A tyrosine sits on a strand of our target, a NUDIX domain-containing protein from the Terrabacteria group, with other aromatic rings and a lysine for neighbours. Against this surface we place a helical minibinder of 71 residues. Every structure and every change in binding described here is predicted by computation, and none is measured in a laboratory.

Here is the target: MDKRISSRAIIIENDQLLAFFRRKVKDGITKEYYAIPGGGLETGESINDNVKRELKEELNVDINILGYVGKAEDDTSITYYFHCEIISGIPVLSGEEKDRANDNNYYKIIYLPMEKIDNYGFYNKDLILKAYNKEYILLND

And here is the starting binder: MSKESKEFNRKFTEIMLAALRAKSLEEIDEIRKKFEELKEIAEKHSKNPETAIALLIALEAIESKKAKLSQ

Backbone model:
């Protein structure tokens, strides 16, 4: 089975990381975690178009890509991380994910203080820190 | 979307999926030929930073798979 190719947008404003809080209930077990906005690459788009489309769909914002931070790979996916900034809009939960949210599949937008980055359980913390510290290939001046 | 942008995006996605699926160095060589075509398309977009990073990512995918197949 082929791995999924996806992208994520790391957006940090006022030393706070833009994320989703997620709570899922399955088989009576509750899992709560934070996630970086983004999603899967679709046919006919580049990886940078992918991340821009996903942020528009999920949060109703337009973004600028400041740089490519790096990738993470596991058994099911390869994910490309970009440092981004919002150029238009205020993040609001939007699209089909908003319409399907319920007690068993809850999520909301949250800004997480970067000073507590070790406390959120991000598997990809090192990439988030690289974005925060601007340790990446710069796309724009 | 321009004709060149649509062609770039289609070929980019094709290369990424082909690199993911490749099982031999011969397949990698064929994907590299497609990458050269992608570079030619990108030259019409002249010094677009986003296009440049897409090229870097495609090349990274090809070379990463080549390295795995060579072990």
């Amino acid at each position: 089975m082929d791995k999924r190719i996806s992208s994520r947008a790391i957006i940090i404003e006022n030393d706070q990381l833009l994320a989703f809080f997620r709570r899922k209930v399955k088989d009576g077990i509750t899992k709560e975690y934070y996630a970086i906005p983004g999603g899967g690459l679709e046919t006919g788009e580049s990886i940078n178009d992918n991340v821009k489309r996903e942020l528009k769909e999920e949060l109703n914002v337009d973004i600028n890509i400041l740089g490519y931070v790096g990738k993470a790979e596991d058994d099911t996916s390869i994910t490309y991380y970009f440092h981004c900034e919002i150029i238009s809009g205020i993040p609001v939960l939007s699209g089909e994910e908003k319409d399907r949210a319920n007690d068993n599949n809850y999520y909301k937008i949250i800004y997480l203080p970067m000073e507590k980055i070790d406390n959120y359980g991000f598997y990809n913390k090192d990439l988030i820190l690289k974005a925060y510290n601007k340790e990446y290939i710069l796309l724009n001046d | 979307m321009s004709k060149e942008s649509k062609e770039f995006n289609r070929k980019f996605t094709e290369i990424m999926l082909a690199a993911l699926r490749a099982k031999s160095l011969e397949e990698i060589d064929e994907i590299r030929k497609k990458f050269e075509e992608l570079k030619e398309i990108a030259e019409k977009h002249s010094k677009n930073p986003e296009t440049a990073i897409a090229l870097l990512i495609a090349l990274e995918a090809i070379e990463s798979k080549k390295a795995k197949l060579s072990q």

That tyrosine is the target's Y68. The binder's third helix lies across it and the target's Y80 and F82, while the first helix runs past the target loop from G44 to S46. Each new design modifies the best one so far, which we call the working design.

We begin with E60->R in the binder's third helix, where the glutamate hydrogen-bonds to target Y68 and rests against K71. With this substitution, predicted affinity falls sharply. No reliable bound arrangement emerges, so we can only infer that a positive charge is unwelcome beside the lysine.

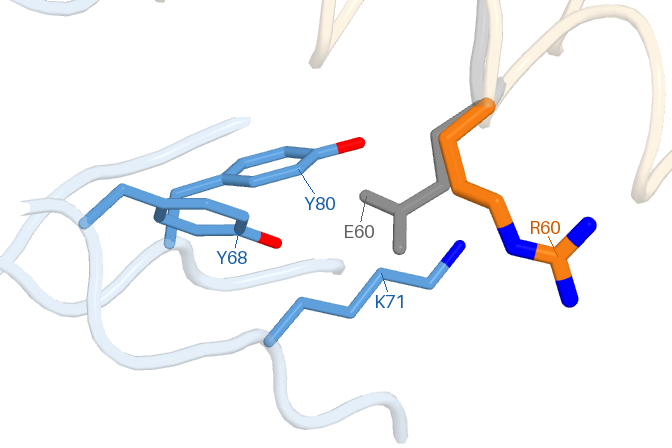
E60->R, laid onto the earlier pose near target Y68, K71 and Y80, with the old side chain gray, the new one orange and target residues blue. Dashes in these pictures mark polar contacts in a single prediction; the description keeps to bonds found in a majority of the models.

Consider L17->A in the first helix, where the leucine just grazes target I5. Relative to the working design, predicted affinity is lowered. Alanine makes no lasting contact, although binder I53 now meets target F82. Perhaps the leucine's bulk helps fill the edge of the interface.

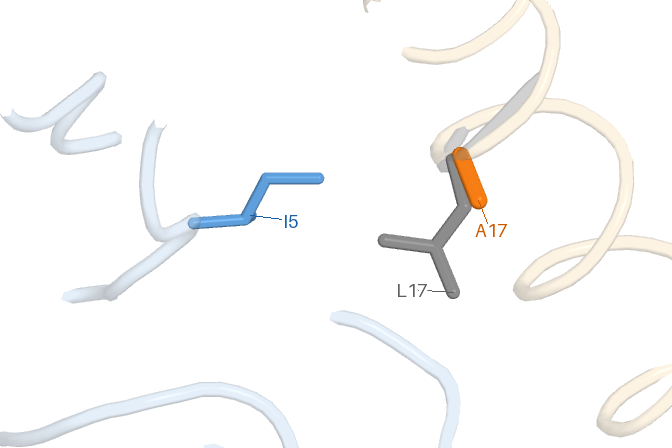
L17->A, shown with target I5.

Now take A61->M, at a third-helix alanine that hardly reaches target Y80. The substitution makes predicted binding stronger. Methionine settles against target I78, so its long, flexible side chain probably covers hydrophobic surface beyond alanine's reach. We carry it forward.

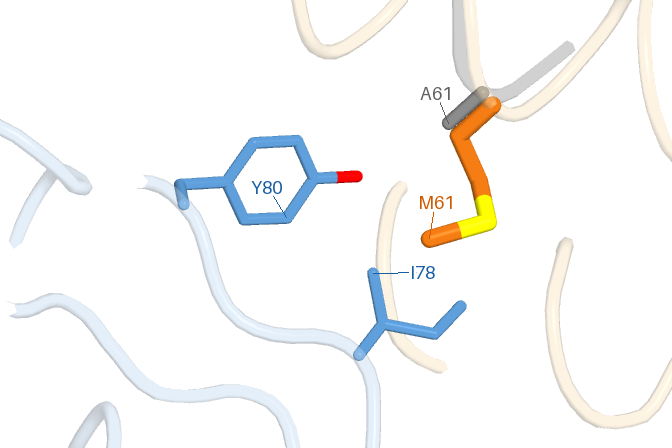
A61->M, shown with target I78 and Y80.

On the same helix, A54->L replaces an alanine that brushes target N48. Computationally, this binder compares very unfavorably with the working design. The leucine presses against target S46, I47 and N48, but added contact need not mean a better fit: it may crowd a spot where the helix already lies close.

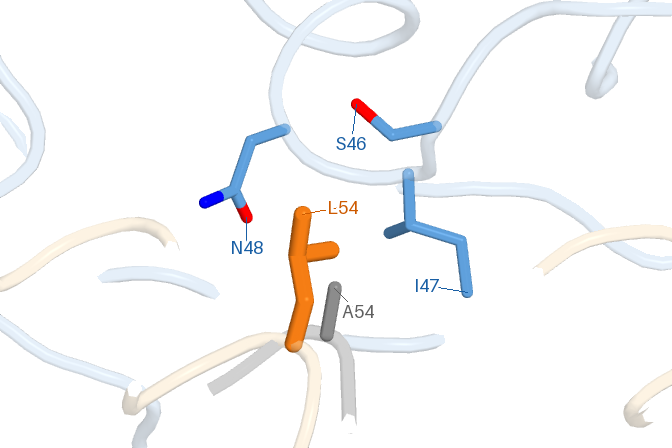
A54->L, shown with target S46, I47 and N48.

The next design pairs A54->L, again beside target N48, with I41->V, at a second-helix position that has no stable target contact. This variant is predicted to be far less able to bind. The leucine meets the same residues as before, the valine stays off the target, and binder I53 picks up target I137. Since A54->L alone does similar harm, it is the likely cause.

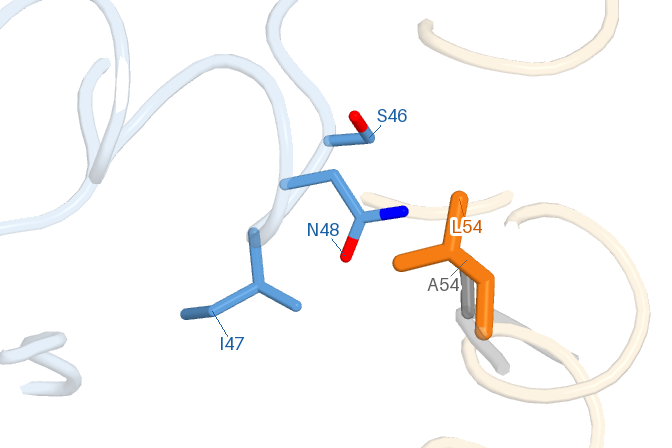
A54->L in the paired design, shown with target S46, I47 and N48.

We return to the first helix for L17->V, where the working design's leucine holds no consistent contact with the target. With valine, predicted affinity falls. Valine holds none either, so the contacts don't explain the result, though its branching near the backbone generally suits helices less well.

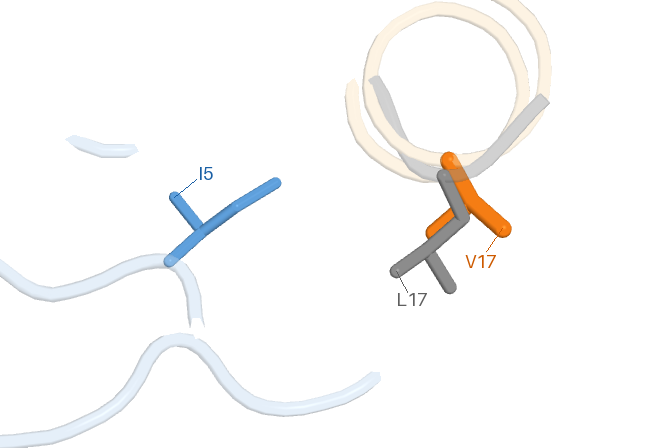
L17->V, shown with target I5.

Consider L55->A together with S64->E, both in the third helix. The leucine has no regular target contact, and the serine only skims target K71. Relative to the working design, predicted affinity is greatly raised. A55 stays clear of the target, while E64 forms a salt bridge with K71. The first helix adjusts too: binder N9 trades target E45 and D49 for N48, binder R10 meets target G44, and binder T13 takes over from F12 against target S46. The new charge pair is a plausible reason, although the two substitutions arrive together and we cannot divide the credit. Both join the working design.

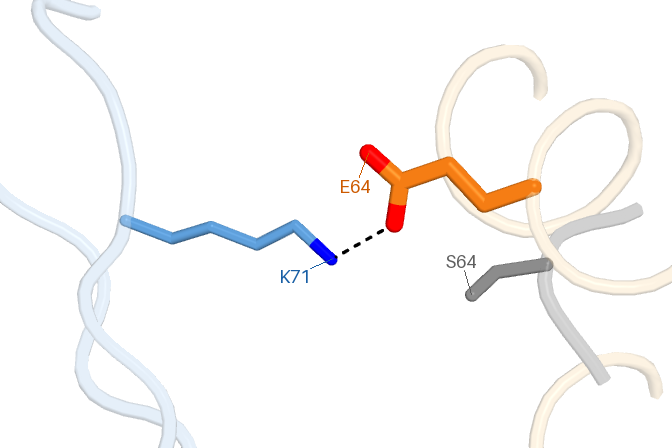
S64->E, shown with target K71.

Next come L17->F and E60->K. By now the leucine leans on target L41, while the glutamate hydrogen-bonds to target Y68 and lies against both Y68 and K71. The pair makes predicted binding much weaker, and the binder finds no convincing placement. A positive charge at position 60 again looks suspect, but the phenylalanine may contribute.

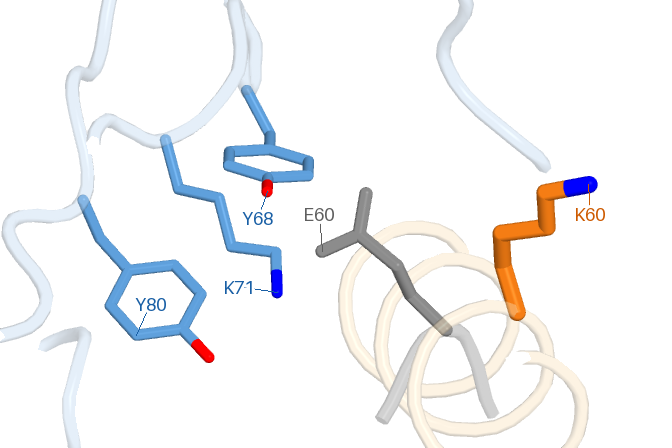
E60->K, laid onto the earlier pose near target Y68, K71 and Y80.

E64->K changes the binder's side of the salt bridge with target K71. Computationally, this design binds far less favorably than the working design. The binder shifts, and its new lysine lies against target N140. Binder I53 gains target Y68, but binder N9, L20 and E60 lose their packing against target N48, I78 and K71, respectively. Repulsion between the two lysines is the natural inference.

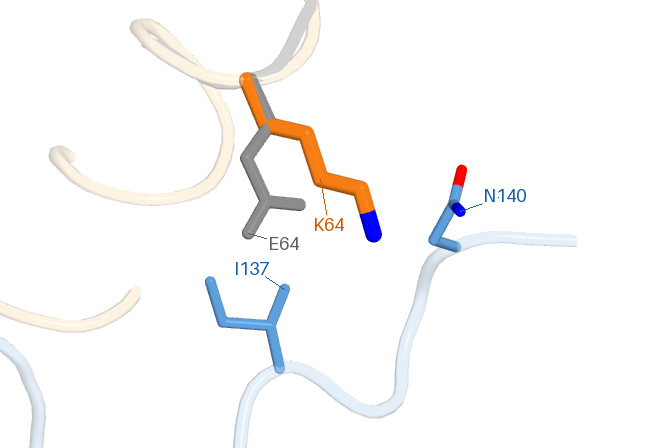
E64->K, with the old binder laid onto the new pose, near target I137 and N140.

Now we combine E50->P and L56->E in the third helix. The glutamate at 50 has a backbone hydrogen bond with target N48, a salt bridge with K52 and contact with I65, while the leucine covers target Y68. This variant is expected to be much less able to bind, and its position on the target is uncertain. Proline cannot keep the salt bridge, and glutamate brings a charge to an aromatic face, so either could be responsible.

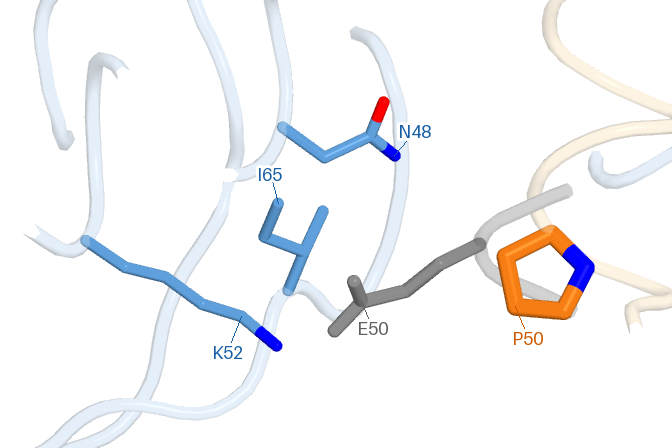
E50->P, laid onto the earlier pose near target N48, K52 and I65.

E64->D shortens the binder side chain that pairs with target K71. With aspartate, predicted affinity stays about where it was. The salt bridge survives, binder K68 forms another with target E73, and binder L20 moves from target I78 to I5. Charge seems to matter more than length here. The working design keeps E64.

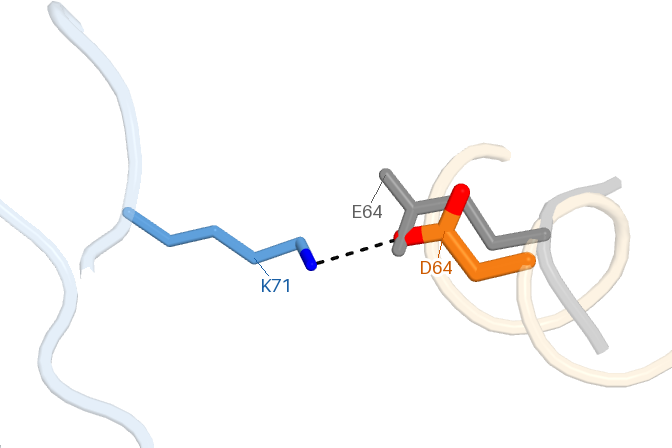
E64->D, shown with target K71.

Consider L20->F with P49->I. The first-helix leucine sits against target I78, and the proline, early in the third helix, scarcely meets target N140. Relative to the working design, predicted affinity is greatly lowered. We have no trustworthy complex to inspect. The ring may be too bulky, or the proline may help shape the start of its helix.

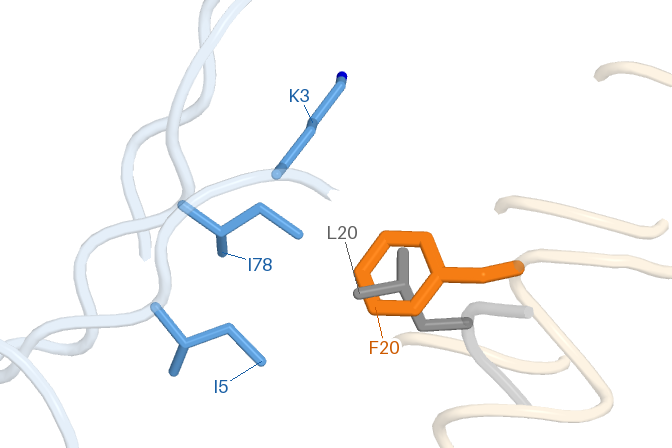
L20->F, laid onto the earlier pose near target K3, I5 and I78.

R10->L replaces a first-helix arginine that rests on target G44. It makes predicted binding essentially no different. Leucine spreads along target G44, E45 and S46, while binder L20 loses target I78. This polar loop may offer little reward for a hydrophobic side chain. We keep R10.

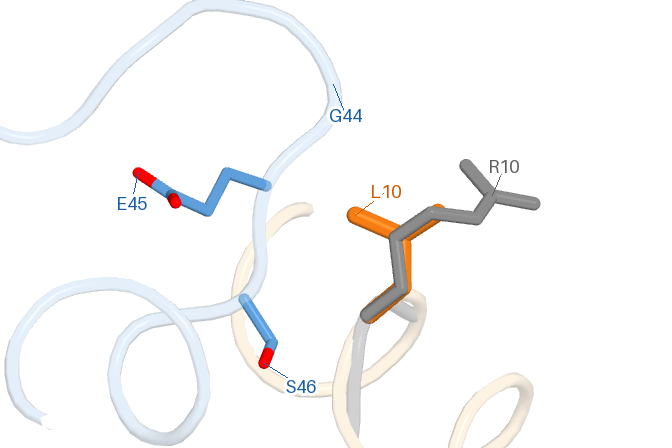
R10->L, shown with target G44, E45 and S46.

Take M16->Q together with I53->M. The first-helix methionine lies on target Y80, and the third-helix isoleucine nestles among target I65, G67 and F82. Computationally, this binder compares very poorly with the working design, and it has no well-defined docking position. Added polarity against the tyrosine, or a changed shape in the hydrophobic patch, could each account for that.

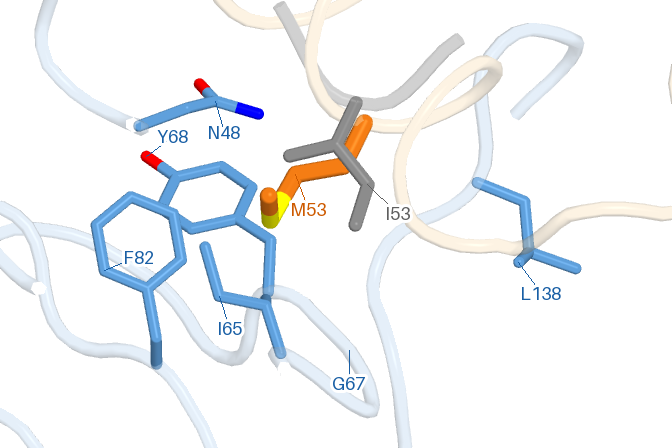
I53->M, laid onto the earlier pose near target residues including I65, G67, Y68 and F82.

Now for L17->Y and E60->Q, changing the leucine beside target L41 and the glutamate beside target Y68 and K71. This variant is predicted to be less able to bind. The tyrosine touches target I5 and L41, binder M16 also gains I5, and binder L20 loses target I78. Glutamine preserves the glutamate's hydrogen bond and packing, which points to the missing negative charge, although we cannot rule out the tyrosine.

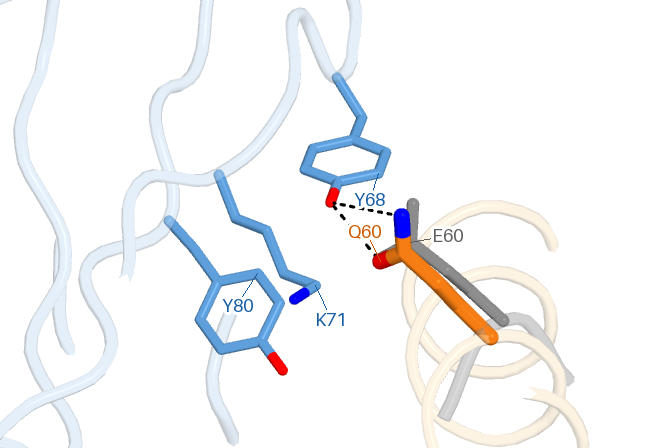
E60->Q, shown with target Y68, K71 and Y80.

L56->M and E60->Y both replace residues lying on target Y68, the glutamate also touching K71. With this pair, predicted affinity falls. Methionine only grazes target Y68 and L139. The new tyrosine rests on Y68, but without the hydrogen bond or the K71 contact. Looser packing and lost polar interactions may both play a part.

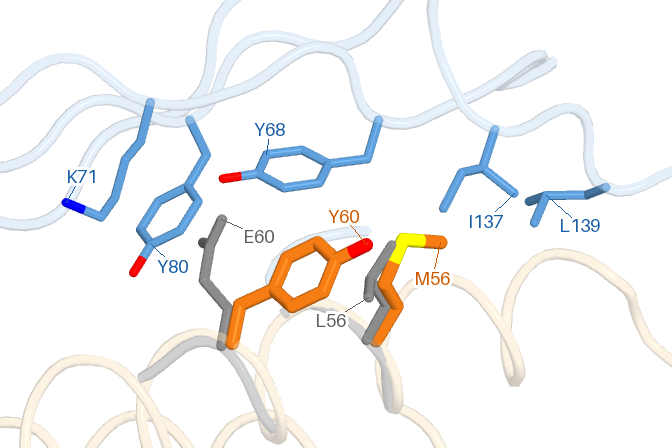
E60->Y and L56->M, shown with target Y68, K71, Y80, I137 and L139.

The best design overall therefore carries L55->A, A61->M and S64->E. It is predicted to bind far better than the start, with a confidently modelled interface.

Here is its sequence: MSKESKEFNRKFTEIMLAALRAKSLEEIDEIRKKFEELKEIAEKHSKNPETAIAALIALEMIEEKKAKLSQ

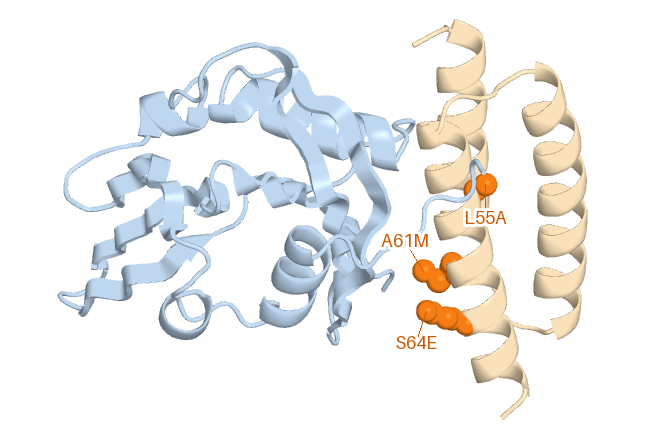
The whole final complex, with the target pale blue, the binder pale orange and the side chains that differ from the start as orange spheres.

So what does this target want? The predictions favor a hydrophobic centre, with binder M16, I53, L56 and I57 covering the patch around target Y68, Y80 and F82. Beside it they favor leucines at binder positions 17 and 20, against target L41 and I78. Methionine is preferred to alanine at 61, although its contact with target I78 does not persist in the final complex.

Around that centre, they favor complementary charges: glutamate at binder position 60 for target Y68 and K71, and either glutamate or aspartate at 64 for K71. Binder E50, K6 and R21 pair with target K52, D49 and D2, though none is tested alone, and binder position 10 accepts arginine or leucine. Above all, the predictions argue against a positive charge at 60 or 64 and against leucine's bulk at 54. They also disfavor trimming the leucine at 17 and, more tentatively, putting polar side chains into the hydrophobic centre.